Student: The target is thiamine biosynthesis protein S from diatoms (Bacillariophyta): MKIKHNIMNKIQKFKSFWFNGEKYLSSNHKLSIYDLINYFNYNPSLLVVEYNKFIVVKKNWKKIVIKDNDKIEILTIVGGG

The starting binder is an antibody Fv: VH: QVQLVQSGAEVKKPGSSVKVSCKASGGSIRTSDISWVRQAPGQGLEWMGWIFQMFGLLNYAQKFQGRVIITADESSNTAYMELNSLKSEDTAVYYCAKSSQLYDKSGSPSSPSIYDIWGQGTMVTVSS VL: DIVLTQTPLSLPVSLGDQASISCRSSQSLVDPNGGTQLHWYLQKPGQSPKLLIYKVSNRLSGVPDRFSGSGSGTDFTLKISRVEAEDLGVYFCSQGVQTPRVTFGAGTKLELK

Where do they meet?

Tutor: Along the target's strand from E22 to S26, the loop after it, and a helical patch around Y39 and F40. All structures and outcomes here are model predictions rather than experimental results. Binder residues are marked HC (heavy chain) or LC (light chain) and numbered sequentially along each; unmarked residues are the target's. Each candidate modifies the best design so far, the template.

Student: What happens with HC L to V at position 58, LC P to V at position 32 and LC T to D at position 99?

Tutor: That candidate ranks far worse. In the template, HC L58 contacts F14 and L25, LC P32 contacts Y42 and I74, and LC T99 touches F40. No reliable pose emerges to show which mutation matters.

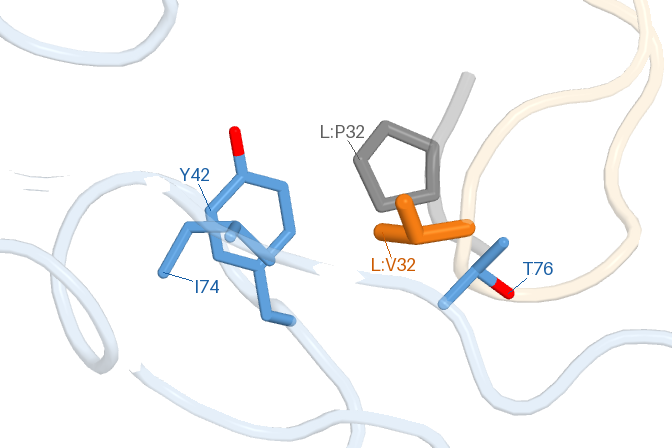
LC P to V at position 32 near Y42, I74 and T76, with the old side chain gray, the new orange and target residues blue. Each close-up shows one of several predicted models, with close polar atoms joined by dashes; the text counts only contacts that most of the models share.

Student: And HC D to Y at position 33, HC F to W at position 55 and LC R to K at position 101?

Tutor: Binding is predicted to weaken greatly. Originally, HC D33 hydrogen-bonds to Y39, HC F55 rests against L31, D35 and Y39, and LC R101 forms a salt bridge with E22. Bulkier residues may crowd Y39, but the new arrangement is uncertain.

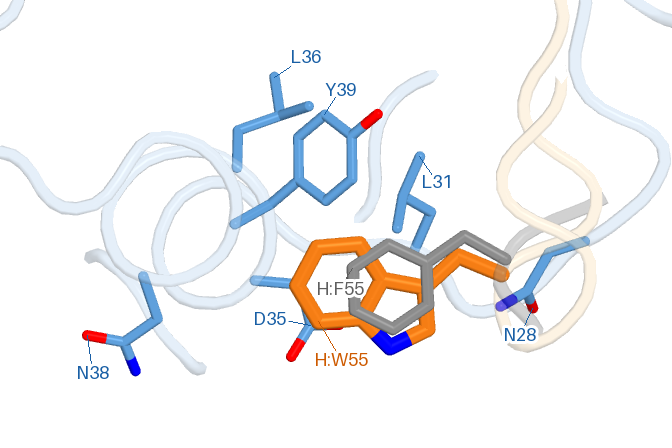
HC F to W at position 55, beside L31, D35 and Y39.

Student: What about HC P to E at position 112?

Tutor: It ranks worse. Both side chains touch Y39, but HC D33 stops packing against that ring, perhaps because a second acid disturbs it.

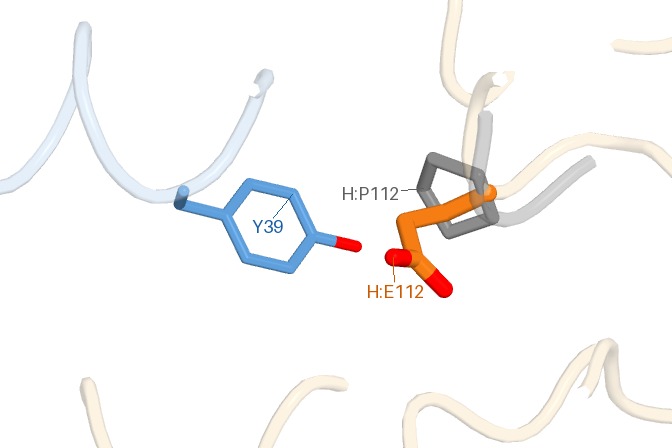
HC P to E at position 112, beside Y39.

Student: HC P to N at position 109, with LC N to T at position 33?

Tutor: This candidate is predicted to bind more weakly. HC N109 only grazes N41, where proline packs. LC T33 still touches Y42 but lacks asparagine's hydrogen bonds to the N41 and N43 backbone, possibly for want of reach.

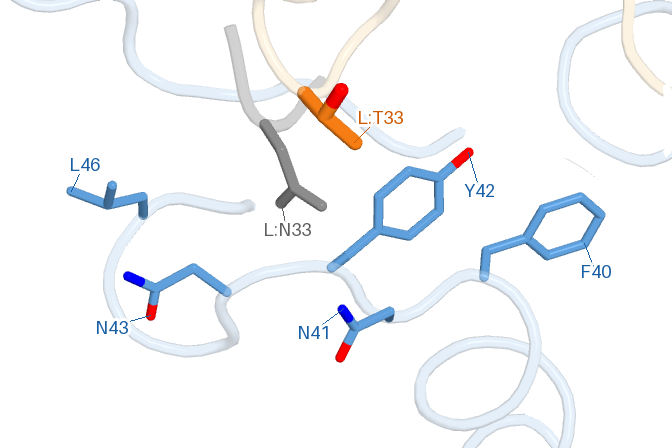
LC N to T at position 33, near N41, Y42 and N43.

Student: How about HC F to P at position 52 and HC F to S at position 55?

Tutor: Binding is far less likely, by the model. Both phenylalanines lie against Y39, so the smaller residues probably remove hydrophobic cover, though the complex cannot be placed confidently.

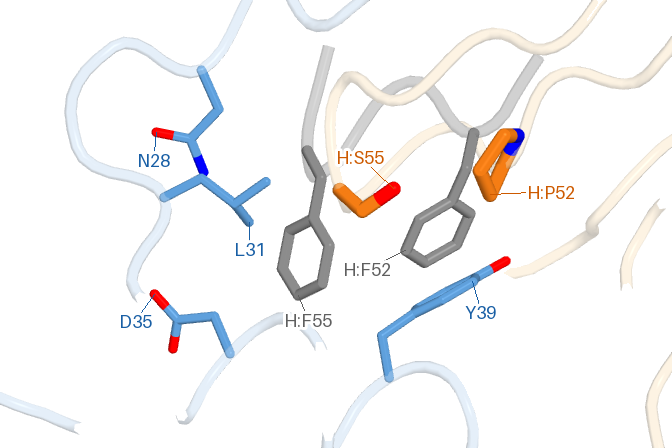
HC F to S at position 55 and F to P at position 52, near L31, D35 and Y39.

Student: And HC D to E at position 33, HC P to T at position 112 and LC T to R at position 99?

Tutor: That ranks worse. The original HC residues contact Y39, while LC T99 meets Y24 and F40. Without a dependable pose, the cause stays open.

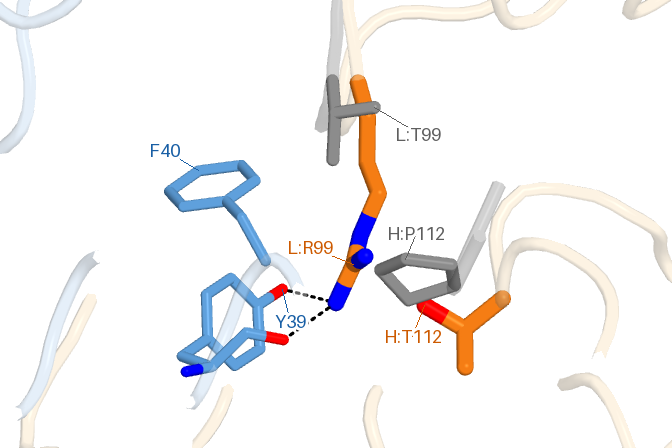
LC T to R at position 99 and HC P to T at position 112, near Y39 and F40.

Student: HC P to L at position 112, plus LC G to N at position 34?

Tutor: The pair is predicted to weaken binding. Leucine adds F40 to its Y39 contact, and asparagine newly brushes F40 and N41. However, LC P32 leaves Y42 and I74, and LC N33 loses its bond to N41, suggesting a disturbed LC loop.

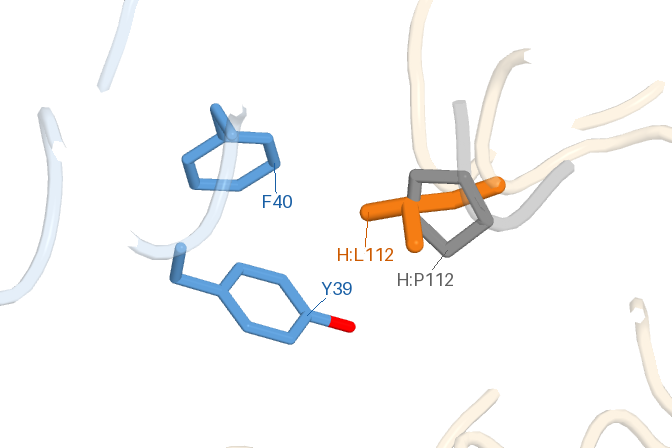
HC P to L at position 112, beside Y39 and F40.

Student: What does HC F to L at position 55 do?

Tutor: It is predicted to strengthen binding greatly, giving a new template. Leucine keeps the L31, D35 and Y39 contacts, and its backbone gains a hydrogen bond to N28. HC W50 now bonds to Y39, and HC Q101 and HC S110 to N41, although HC L57 leaves L31. A smaller hydrophobic residue may let the loops settle better.

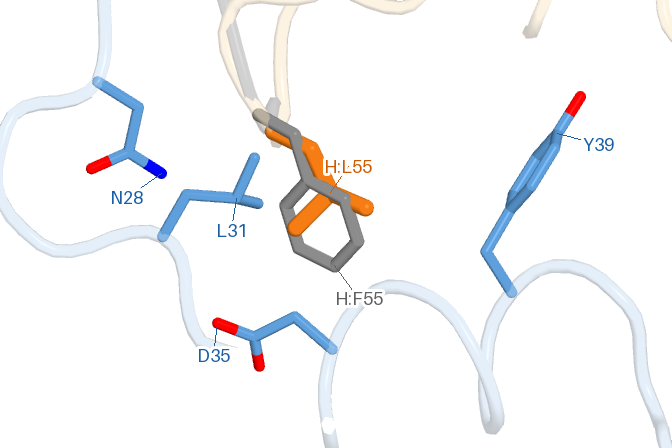
HC F to L at position 55, among N28, L31, D35 and Y39.

Student: And HC G to E at position 56?

Tutor: It ranks about the same, so glycine stays. Glycine's backbone bond with S27 gives way to other hydrogen bonds with S26 and S27, plus contact with N28. Losses elsewhere, including the HC Q101 bond to N41, may offset these.

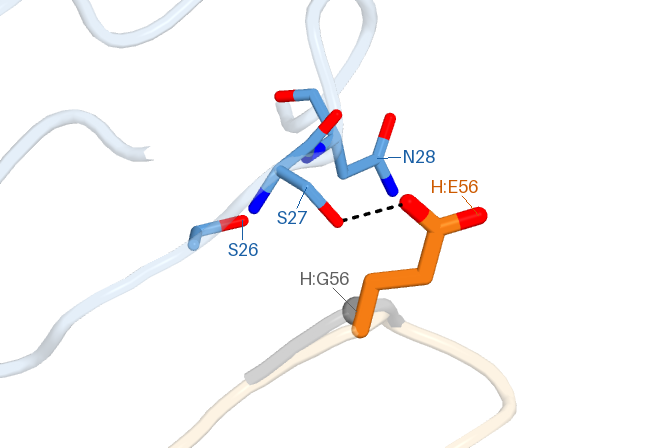
HC G to E at position 56, beside S26, S27 and N28.

Student: What about HC L to S at position 55, HC L to G at position 58 and HC N to I at position 59?

Tutor: This candidate is far less likely to bind, by the model. It removes leucines touching L31 and F14, and the amide bonded to K23's backbone. Any could matter, and the new pose is unreliable.

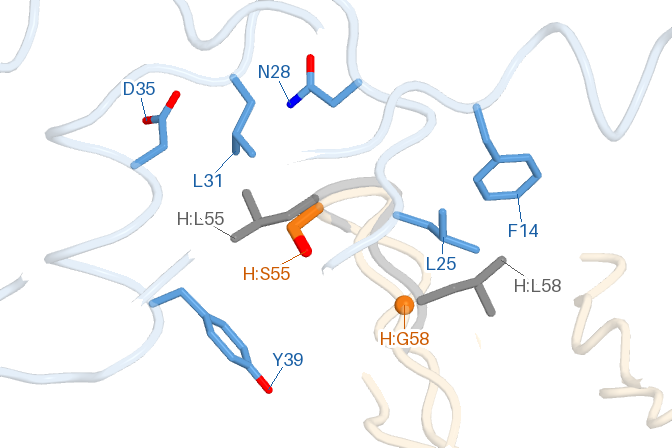
HC L to S at position 55 and L to G at position 58, near F14, L25 and L31.

Student: HC G to R at position 56, HC N to K at position 59 and LC P to Y at position 32?

Tutor: The candidate ranks better and becomes the template. HC R56 keeps the S27 backbone bond, adds one to S26 and lies against S27 and N28. HC K59 retains the K23 bond and pairs its positive charge with E22. The larger LC Y32 extends beyond Y42 and I74 to N20 and T76. Their contributions cannot be separated.

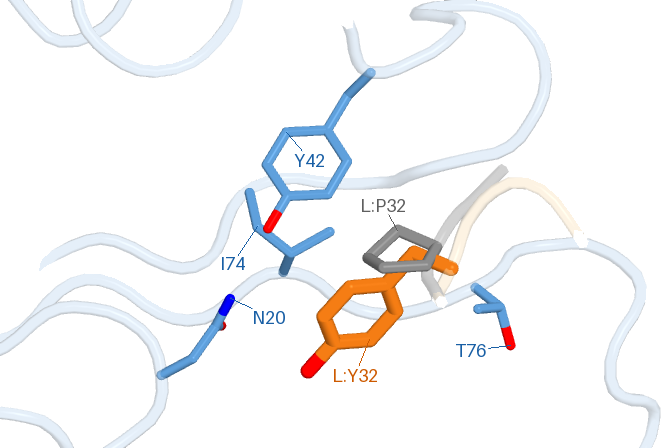
LC P to Y at position 32, among N20, Y42, I74 and T76.

Student: How about HC L to T at position 57 with HC L to M at position 58?

Tutor: This is predicted to bind more tightly, and both mutations enter the template. Threonine keeps F17 and Y24, gives up L36 and hydrogen-bonds to S26. Methionine preserves the packing and backbone bond with L25 while reaching F14. Together they seem to suit this partly polar, partly hydrophobic surface.

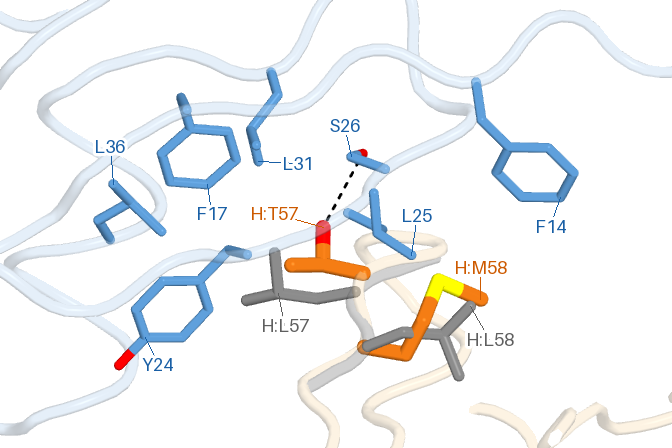
HC L to T at position 57 and L to M at position 58, near F14, F17, L25 and S26.

Student: And HC D to S at position 33 with HC R to K at position 56?

Tutor: Predicted binding is much weaker. Both positions keep their hydrogen bonds, but serine loses packing with Y39 and lysine with N28, so those bonds alone appear insufficient.

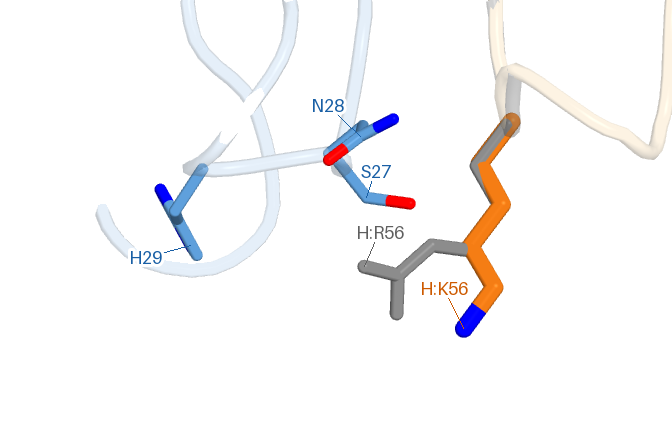
HC R to K at position 56, beside S27, N28 and H29.

Student: What about HC D to P at position 33?

Tutor: It ranks far worse. Proline touches Y39 but cannot supply aspartate's hydrogen bond. HC S110 also loses its bond to N41, and HC P112 leaves F40, suggesting the disruption spreads.

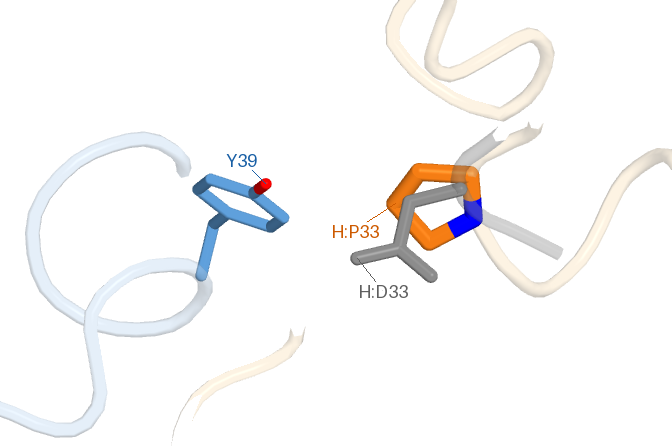
HC D to P at position 33, beside Y39.

Student: HC L to E at position 55 with HC R to L at position 56?

Tutor: They are predicted to weaken binding sharply. Most contacts persist, including HC position 56's backbone bonds, but glutamate puts a negative charge beside acidic D35 and hydrophobic L31. Repulsion is plausible, though losing arginine may also count.

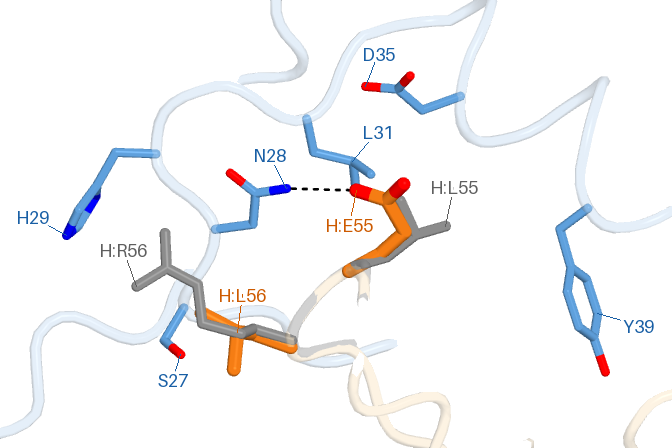
HC L to E at position 55 and R to L at position 56, near S27, N28, L31 and D35.

Student: Which design ranks best overall?

Tutor: The one carrying HC L55, HC R56, HC T57, HC M58, HC K59 and LC Y32, which ranks far better than the start: VH: QVQLVQSGAEVKKPGSSVKVSCKASGGSIRTSDISWVRQAPGQGLEWMGWIFQMLRTMKYAQKFQGRVIITADESSNTAYMELNSLKSEDTAVYYCAKSSQLYDKSGSPSSPSIYDIWGQGTMVTVSS VL: DIVLTQTPLSLPVSLGDQASISCRSSQSLVDYNGGTQLHWYLQKPGQSPKLLIYKVSNRLSGVPDRFSGSGSGTDFTLKISRVEAEDLGVYFCSQGVQTPRVTFGAGTKLELK

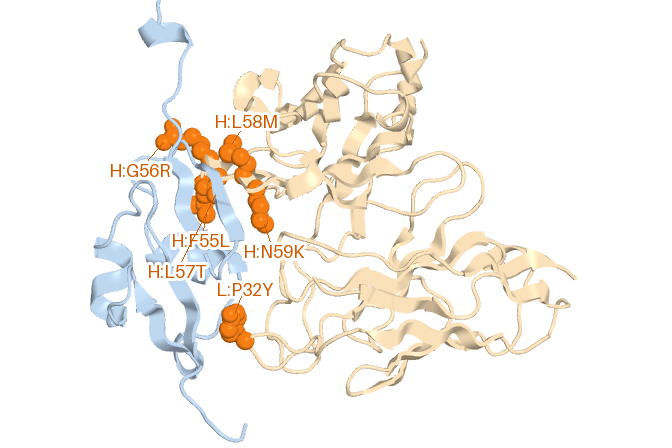
The final complex, target pale blue and binder pale orange, with mutated side chains as orange spheres.

Student: So what does this target want?

Tutor: The predictions favor surrounding Y39 with hydrogen-bonding HC D33, aromatic HC W50 and HC F52, and compact HC P112. At HC position 55, they favor leucine, the only improvement isolated to one mutation. Along the strand and loop, they favor backbone bonds to L25 and S27 and, in combination, HC R56 against N28, a small hydroxyl residue at HC 57, a long hydrophobic one at HC 58 and a positive charge at HC 59 facing E22. Near Y42, they favor aromatic LC Y32 and the amide of LC N33. They disfavor replacing HC D33 or HC P112 and, judging from combined mutations, placing acid beside D35 or stripping hydrophobic side chains from HC 52, 55 and 58.